Substitutions in an antibody Fv against a clostridial DUF6673 protein

The target, a DUF6673 domain-containing protein from Clostridia (possibly a single domain of it): MLIMGHEVQDLDFLDADVLEKVEAAGEKVVNECKKAGKAKKESEGVRIQCKAIAEFIDELFGKGTAEKLIKNGSNLFTCINVYGEVVSEIEKNKAEQNKKFDSIFDKYSIARIKRE

The starting antibody Fv, with its heavy and light variable domains: VH: EVQLVESGAEVKKPGASVKVSCKASGYTFFLYYFHWVRQAPGQRLEWMGWISYATGKTKYSQKFQDRVTITRDTSASTAYMELSSLRSEDTAIYYCARDDGASWLPSSSSITTRFEYWGQGTLVTVSS VL: QSALTQPASVSGSPGQSITISCTGTSSDIGRYDYVSWFQQHPGKAPKLMLYDVSKRPSGVSSRFSGSKSGNTASLTISGLQAEDEADYYCSSRARGNYVVFGGGTKLTVL

Computed backbone of the complex, before any changes:
Amino acid sequence: MLIMGHEVQDLDFLDADVLEKVEAAGEKVVNECKKAGKAKKESEGVRIQCKAIAEFIDELFGKGTAEKLIKNGSNLFTCINVYGEVVSEIEKNKAEQNKKFDSIFDKYSIARIKRE
Amino acid sequence: EVQLVESGAEVKKPGASVKVSCKASGYTFFLYYFHWVRQAPGQRLEWMGWISYATGKTKYSQKFQDRVTITRDTSASTAYMELSSLRSEDTAIYYCARDDGASWLPSSSSITTRFEYWGQGTLVTVSS
Amino acid sequence: QSALTQPASVSGSPGQSITISCTGTSSDIGRYDYVSWFQQHPGKAPKLMLYDVSKRPSGVSSRFSGSKSGNTASLTISGLQAEDEADYYCSSRARGNYVVFGGGTKLTVL
Repeated sequence: MLIMGHEVQDLDFLDADVLEKVEAAGEKVVNECKKAGKAKKESEGVRIQCKAIAEFIDELFGKGTAEKLIKNGSNLFTCINVYGEVVSEIEKNKAEQNKKFDSIFDKYSIARIKRE
Repeated sequence: EVQLVESGAEVKKPGASVKVSCKASGYTFFLYYFHWVRQAPGQRLEWMGWISYATGKTKYSQKFQDRVTITRDTSASTAYMELSSLRSEDTAIYYCARDDGASWLPSSSSITTRFEYWGQGTLVTVSS
Repeated sequence: QSALTQPASVSGSPGQSITISCTGTSSDIGRYDYVSWFQQHPGKAPKLMLYDVSKRPSGVSSRFSGSKSGNTASLTISGLQAEDEADYYCSSRARGNYVVFGGGTKLTVL
């Protein structure tokens, strides 16, 4: 898939091992970023969140991917915008895969089994 | 500690618009969904919509979808709710609330109603 | 989207237990375990008392408990105290990523 002009590996959201990896990475970034609220210094809070975002990206797409996407890895605004672009593209790809799956059901007149 | 600080009270005439802001303290704003909930005097809580702060994706209550716009500014740690074509029945306190149970992925059905942090509320009065 | 149904009022004496019901449909309470309860004193913002049906946030008394069966969630307050006198709202996630609130219940402590 294409994220901010960079080609990254595709994620198969119909594969349980990939789903577990994505879910685990998502839980980890939330838990790590929550630690920023306990930081004594603003700079520490910024570094905690920037590191968490970079690790999230590298966990999903491979080592070095965050360095390619994030041009200023110590700037929180830059990291947040890249995170938003990554999450948006993941959402788009998951929706596209789910749409293809629903099309298979419609084609074969299979009863709808959807959870939203 | 996390605080959500809303903009000050507003007095508006029918037909006008109002834009209420919700600024989060600290650096934990971007991973959350933020909801807008209003309460007319002596009335129940009424959900208006949410925004994913990270992506800007929104969902609006069917009642408000034609008149409400929810946005955010990532550089200001602030979410906004704008309600247009105001009427007297829009007189209410407008709250923002952070959804602490939401996941990082908007498409993962991530909202939960775990509203652990609320703004202080913004009174909007609509009178002729 | 229909509001969740709560009784308009309930009352109890100090030390008693009371239960507030919250009834929805198969599209909200019957579909998800994302049910929350809020306490609201006059002039104040709502306070989260329970989430995910039965979980308490840090700092909320164990006198507050929650349960769910089918399309109905329940808030139980044991050892009723004067400060529990407030309005109580339930909320649920609804299908389509909507949120619905109950109509609210006024709890009076006599």

Antibody residues carry the prefix H: or L: and are numbered sequentially along each chain, while residues without a prefix belong to the target. Nothing here is measured: the structures come from a prediction model, and every effect on binding is a computed judgment of the modelled interface.

The site is a helical surface, largely hydrophobic with polar residues at its edges. In CDR-H1 of the starting model, H:Phe30 sits among Cys33, Gln49, Ile53, Ile80 and Tyr83, H:Leu31 covers Val29, Val30, Cys33 and Tyr83, and H:Tyr27 lies against Glu42. CDR-H2 meets Tyr83, Val87 and Glu91. From CDR-H3, H:Trp104 spreads over Val22, Gly26, Val30, Phe56 and Val87, while H:Pro106 and H:Ser107 reach Glu91. The light chain offers a hydrogen bond from L:Arg31 to the backbone of the C-terminal Glu116. Each design is built on, and compared with, the best sequence so far, called the template.

1. L:R31L + L:Y32N makes no appreciable difference to the predicted binding. Leucine cannot keep the hydrogen bond that L:Arg31 donates to Glu116, and neither tyrosine nor asparagine at L:32 engages the target consistently. Elsewhere, H:Thr55 picks up a contact with Gly84. The lost bond seems to be worth little, as is often true of exposed bonds to a chain end. The starting sequence remains the template.

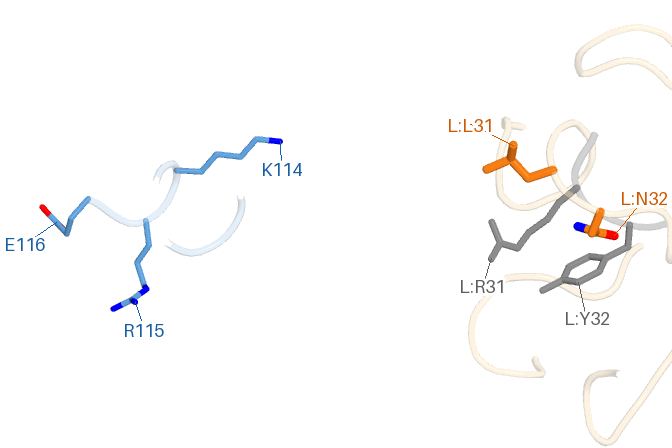
L:R31L + L:Y32N near target Lys114, Arg115 and Glu116, with old side chains in gray, new ones in orange and target residues in blue. Each close-up shows one of several predicted models, with close polar atoms joined by dashes; the text follows the consensus of the predictions, so the two can differ.

2. H:F29S + L:R93H is favored by the calculation. H:Phe29 has no lasting contact with the target, whereas the much smaller serine settles against Cys33. In CDR-L3, histidine gives up the faint contact between L:Arg93 and Glu116. The backbone of H:Phe30 now hydrogen-bonds to Gln49, and at Glu91 H:Leu105 gains a contact and H:Ser107 a backbone hydrogen bond. A small residue at H:29 may let CDR-H1 seat more closely, although the two substitutions are not tested apart. Both are carried into the new template.

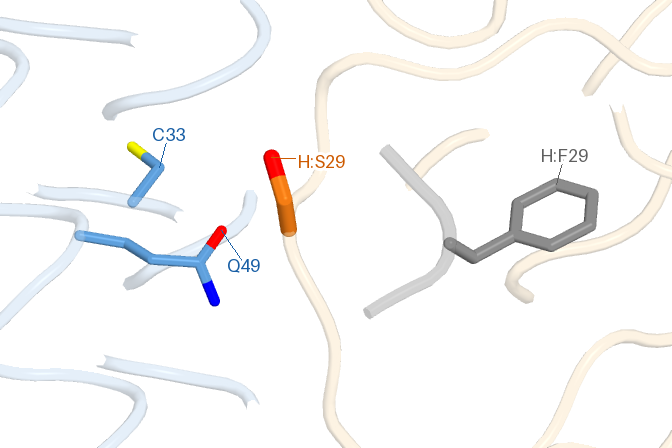
H:F29S beside target Cys33 and Gln49, with the old binder superposed on the new pose.

3. For H:W104F alone, the predicted effect is negative. In the template, the tryptophan touches Val22, Gly26, Phe56 and Val87, and its backbone hydrogen-bonds to Tyr83. Phenylalanine keeps Gly26, Phe56 and Val87 but loses Val22 and the hydrogen bond. H:Leu105 also leaves Glu91, and CDR-H1 loses its links from H:Tyr27 to Glu42 and from the H:Thr28 backbone to Gln49. In this loop sequence, the smaller ring appears to seat less well. The template is unchanged.

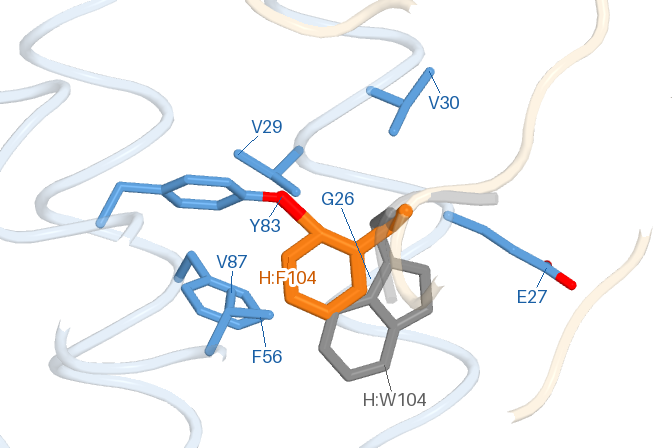
H:W104F among target Gly26, Val29, Val30, Phe56, Tyr83 and Val87.

4. The calculation disfavors H:W104F + H:S108E. This time the phenylalanine reaches Val22, Gly26 and Phe56 but not Val87, and the bond to Tyr83 and the H:Leu105 contact with Glu91 again disappear. Where H:Ser108 has no regular partner, glutamate forms a salt bridge with Lys94. The charges suit each other, but an ion pair at the rim competes with water, and this one does not rescue the design. Neither substitution is kept.

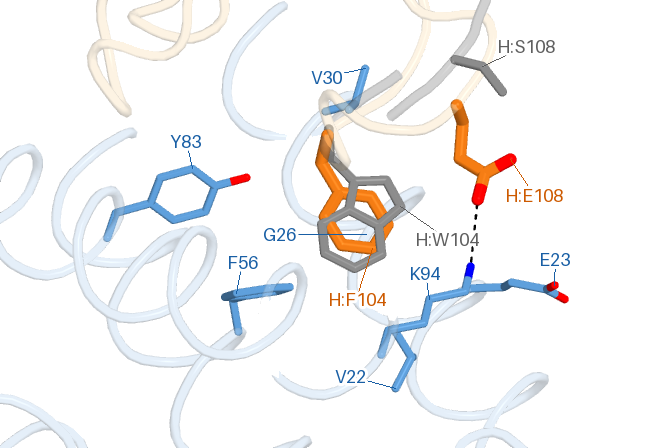
H:W104F + H:S108E with target Val22, Gly26, Phe56, Tyr83 and Lys94.

5. H:F30L + H:Y53M has a strongly negative predicted effect. H:Phe30 fills the space between Cys33, Ile53, Ile80 and Tyr83, but leucine retains only Ile80, and the backbone bond to Gln49 goes too. Methionine at H:53 loses the tyrosine's glancing contacts with Phe77 and Ile80. The antibody shifts on the target, gaining a backbone hydrogen bond between H:Asp100 and Lys34 while H:Leu31, H:Trp104 and H:Leu105 lose their links to Val30, Tyr83 and Glu91, respectively. Removing an aromatic anchor is a likely cause, though H:Y53M may contribute. The template stays.

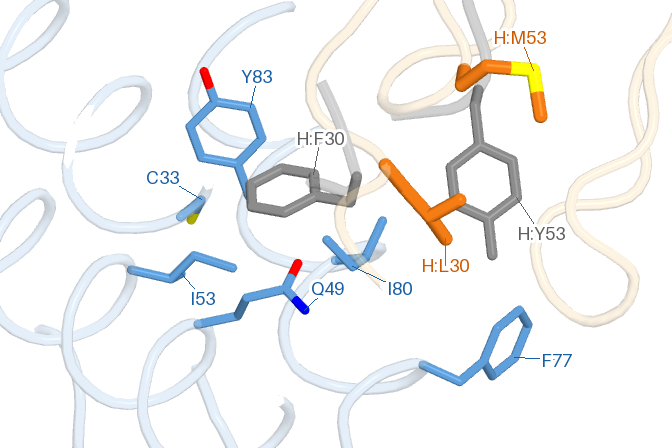
H:F30L + H:Y53M with target Cys33, Gln49, Ile53, Phe77, Ile80 and Tyr83.

6. H:L31D + H:P106I is disfavored by the calculation. Aspartate keeps the leucine's contacts with Val30 and Tyr83 and even adds a hydrogen bond to Tyr83, but placing a charge against this nonpolar surface probably carries a desolvation cost. Isoleucine at H:106 abandons the proline's contact with Glu91 and only grazes Glu23. CDR-H1 loses the backbone bonds from H:Thr28 and H:Phe30 to Gln49, and H:Tyr27 moves from Glu42 to Gly37. Either substitution could be responsible, and both are dropped.

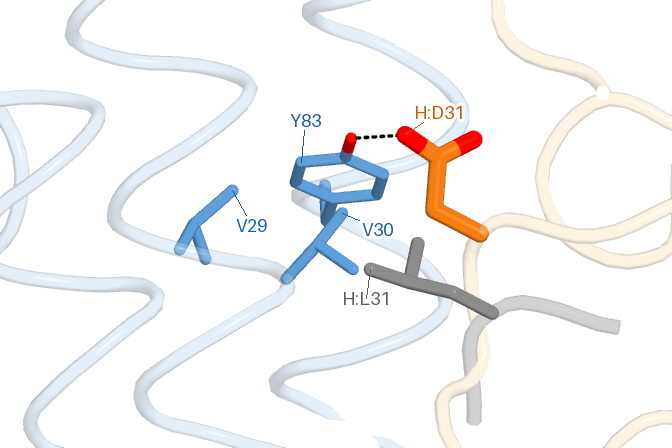
H:L31D beside target Val29, Val30 and Tyr83.

7. With H:L105V + H:P106L, the predicted effect is negative. The shorter valine scarcely reaches Glu91, and leucine at H:106 trades Glu91 for Phe13, Val22 and Lys94. These new contacts come with the loss of the backbone bonds from H:Trp104 to Tyr83 and from H:Thr28 to Gln49, while H:Tyr27 exchanges Glu42 for Gly37 and a hydrogen bond to Gln49. Proline restricts the backbone, so it may help hold CDR-H3 in shape, but neither of its replacements is tested alone. Design 2 remains the template.

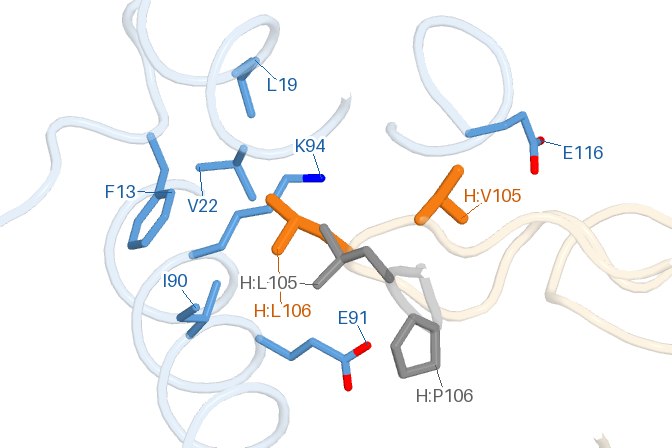
H:L105V + H:P106L near target Phe13, Val22, Glu91 and Lys94, with the old binder superposed on the new pose.

8. The calculation goes against H:F30Y + H:L31F. Tyrosine adds only a hydroxyl to H:Phe30, yet like leucine in design 5 it keeps just Ile80 and loses the backbone bond to Gln49, as does H:Thr28. The new H:Phe31 holds Val30 and Tyr83 and extends to Cys33 and Ile53, taking over part of the vacated surface. The hydroxyl may be unwelcome in the nonpolar pocket, or the neighboring rings may compete for room. The pair is not retained.

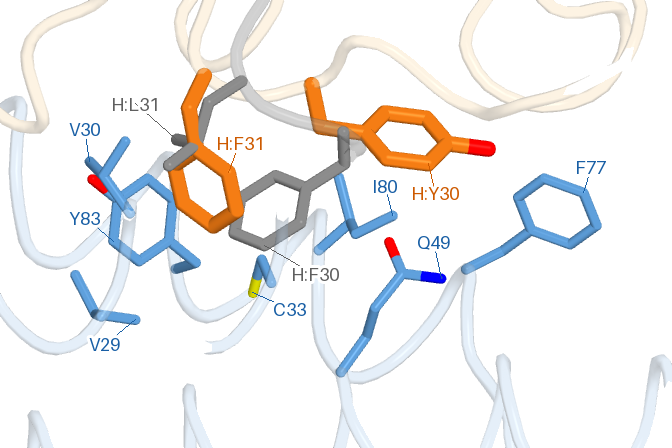
H:F30Y + H:L31F with target Val30, Cys33, Gln49, Ile80 and Tyr83.

9. The predicted effect of H:G101Q + H:W104F is positive. Phenylalanine lies on Val22, Gly26 and Phe56 and, although it gives up Val87, now preserves the backbone hydrogen bond to Tyr83. Glutamine brushes Val30, which the glycine does not reach. Since H:W104F alone is disfavored on the same template in design 3, H:G101Q makes the difference. Its slight contact hardly explains that; perhaps replacing a flexible glycine steadies the loop in a shape that suits phenylalanine. Both substitutions enter the template.

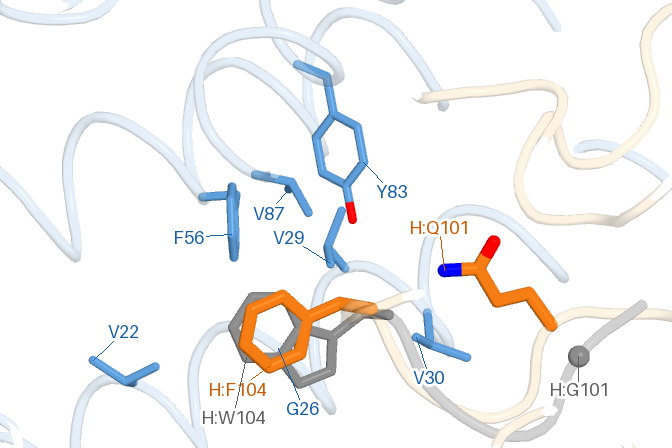
H:G101Q + H:W104F with target Val22, Gly26, Val30, Phe56 and Tyr83.

10. H:A102T is favored by the calculation. Alanine and threonine alike only skim Val30, and the visible gain lies in another loop, where H:Tyr27 forms a hydrogen bond to Glu42. The substitution is tested alone and so earns the credit, but its own contacts do not show why. A β-branched side chain might further limit the movement of CDR-H3. This design becomes the template.

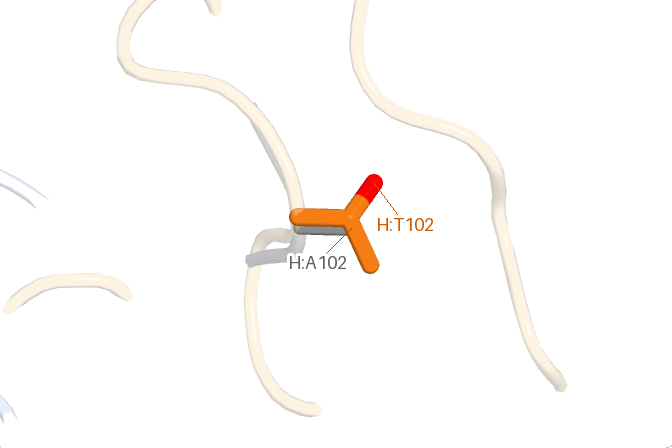
H:A102T, with no target residue close enough to be drawn.

11. The calculation strongly disfavors H:S29I + H:Q101K. Isoleucine loses the serine's contact with Cys33, and lysine loses the glutamine's light touch on Val30. H:Thr55 gains Ser88, but the hydrogen bonds from H:Tyr27 to Glu42 and from the H:Thr28 and H:Phe30 backbones to Gln49 all break. Neither phenylalanine nor isoleucine at H:29 engages the target, which suggests that a small side chain fits best there, though the lysine's share of the loss is unknown. The template stands.

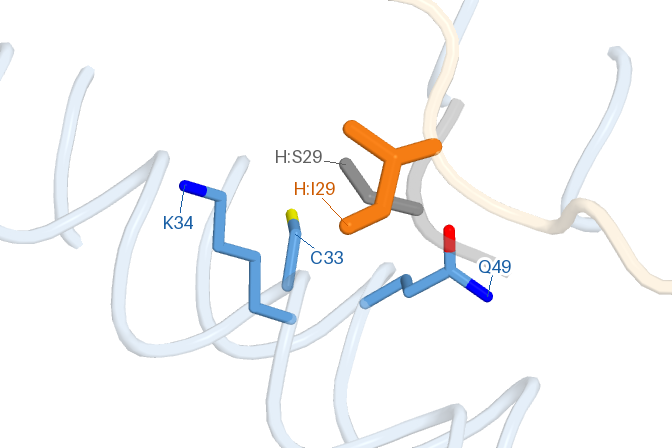
H:S29I near target Cys33, Lys34 and Gln49.

12. For H:Y27D + H:S103Y, the predicted effect is sharply negative. H:Tyr27 both rests against Glu42 and hydrogen-bonds to it. Aspartate does neither, and its charge would be expected to repel the glutamate. Tyrosine at H:103 adds bulk yet only skirts Glu27 and Val30. H:Leu31 gains Val29 and Cys33, and H:Thr28 makes a new hydrogen bond to Gln49, but H:Ser29 leaves Cys33, H:Phe30 loses its bond to Gln49, and the framework residue H:Ser75 leaves Phe77. The contacts point toward H:Y27D without isolating it, and both substitutions are discarded.

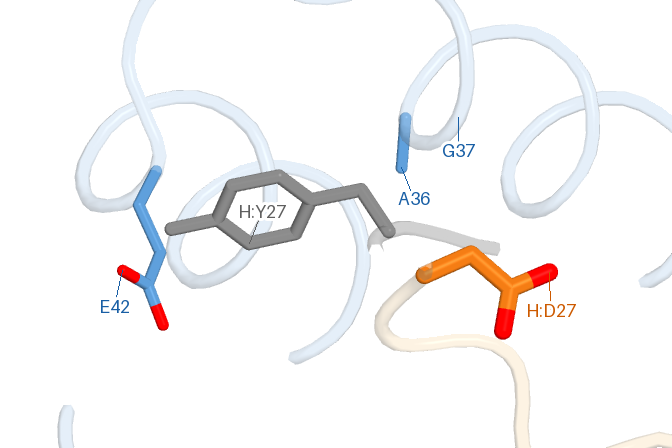
H:Y27D near target Ala36, Gly37 and Glu42.

13. H:T102W + H:S107K is disfavored by the calculation. Tryptophan reaches Lys34 in place of the threonine's marginal contact with Val30. Lysine might seem a natural partner for Glu91, yet it stays clear of the target, sacrificing the backbone and side-chain hydrogen bonds that H:Ser107 makes to that glutamate. H:Lys57 forms a salt bridge with Glu91 instead, H:Leu31 gains Cys33 and H:Thr55 gains Gly84. Meanwhile H:Phe104 loses Val22 and its bond to Tyr83, and H:Tyr27 its bond to Glu42. The larger side chains may unseat CDR-H3, and the template is kept.

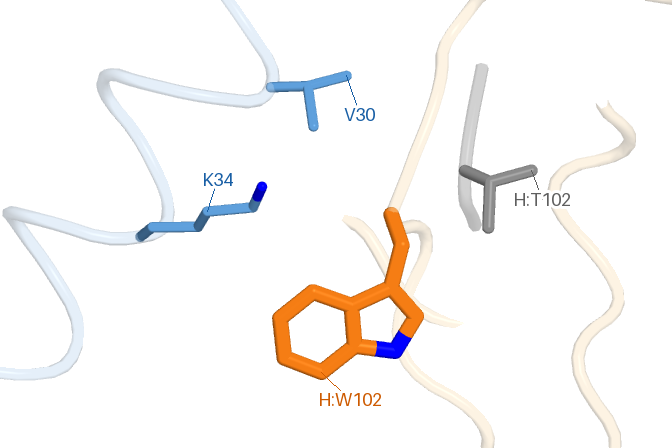
H:T102W beside target Val30 and Lys34.

14. H:A54G + H:F104V is heavily disfavored by the calculation. Glycine lacks the methyl group that H:Ala54 sets against Tyr83 and makes only fleeting contact with Ile80 and Gly84. Valine touches Gly26 and Tyr83 but falls short of Val22 and Phe56, and the backbone bond to Tyr83 is lost. H:Tyr27 moves from Glu42 to Ala36, Gly37 and the Gly45 backbone, and H:Thr28 loses its backbone bond to Gln49. Both substitutions remove nonpolar surface, probably leaving the interface underfilled, and neither is adopted.

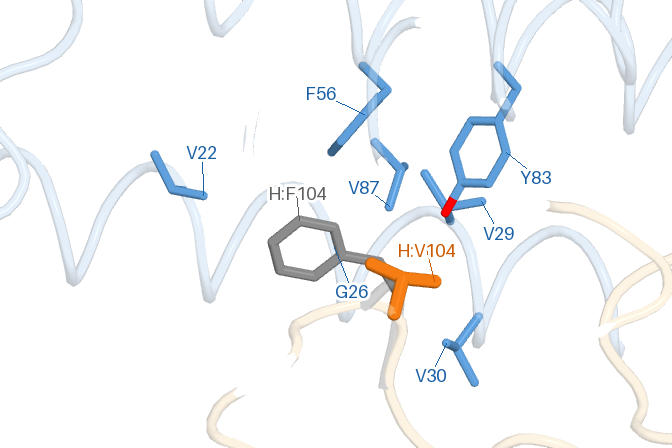
H:F104V among target Val22, Gly26, Phe56, Tyr83 and Val87.

The best sequence overall is design 10, which carries H:F29S + H:G101Q + H:A102T + H:W104F + L:R93H. The calculation favors it over the start by a wide margin and models its interface with confidence.

Its sequence: VH: EVQLVESGAEVKKPGASVKVSCKASGYTSFLYYFHWVRQAPGQRLEWMGWISYATGKTKYSQKFQDRVTITRDTSASTAYMELSSLRSEDTAIYYCARDDQTSFLPSSSSITTRFEYWGQGTLVTVSS VL: QSALTQPASVSGSPGQSITISCTGTSSDIGRYDYVSWFQQHPGKAPKLMLYDVSKRPSGVSSRFSGSKSGNTASLTISGLQAEDEADYYCSSHARGNYVVFGGGTKLTVL

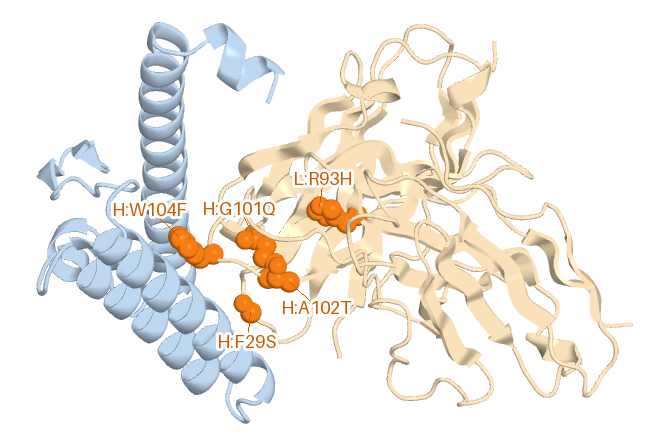
The whole final complex, with the target in pale blue, the binder in pale orange and the side chains that differ from the start as orange spheres.

For this target, the predictions favor a heavy-chain interface built on two aromatic anchors. One is phenylalanine at H:30, among Cys33, Ile53, Ile80 and Tyr83. The other is a ring at H:104 over Val22, Gly26 and Phe56, where phenylalanine is preferred to the original tryptophan only when it arrives with H:Gln101. Threonine at H:102 helps further, apparently indirectly. Between the anchors, the favored designs keep nonpolar H:Leu31 and H:Ala54 against Tyr83, with a small serine at H:29 beside Cys33. At the polar edges, they pair H:Tyr27 with Glu42, the CDR-H1 backbone with Gln49, and H:Leu105, H:Pro106 and H:Ser107 with Glu91.

The predictions argue against aliphatic replacements for either anchor, tyrosine at H:30, acidic residues at H:27 or H:31, bulk at H:29 and loss of H:Pro106, although these lessons come from paired substitutions. Above all, they favor preserving the fit of both loops over adding a salt bridge or contact that comes at its expense.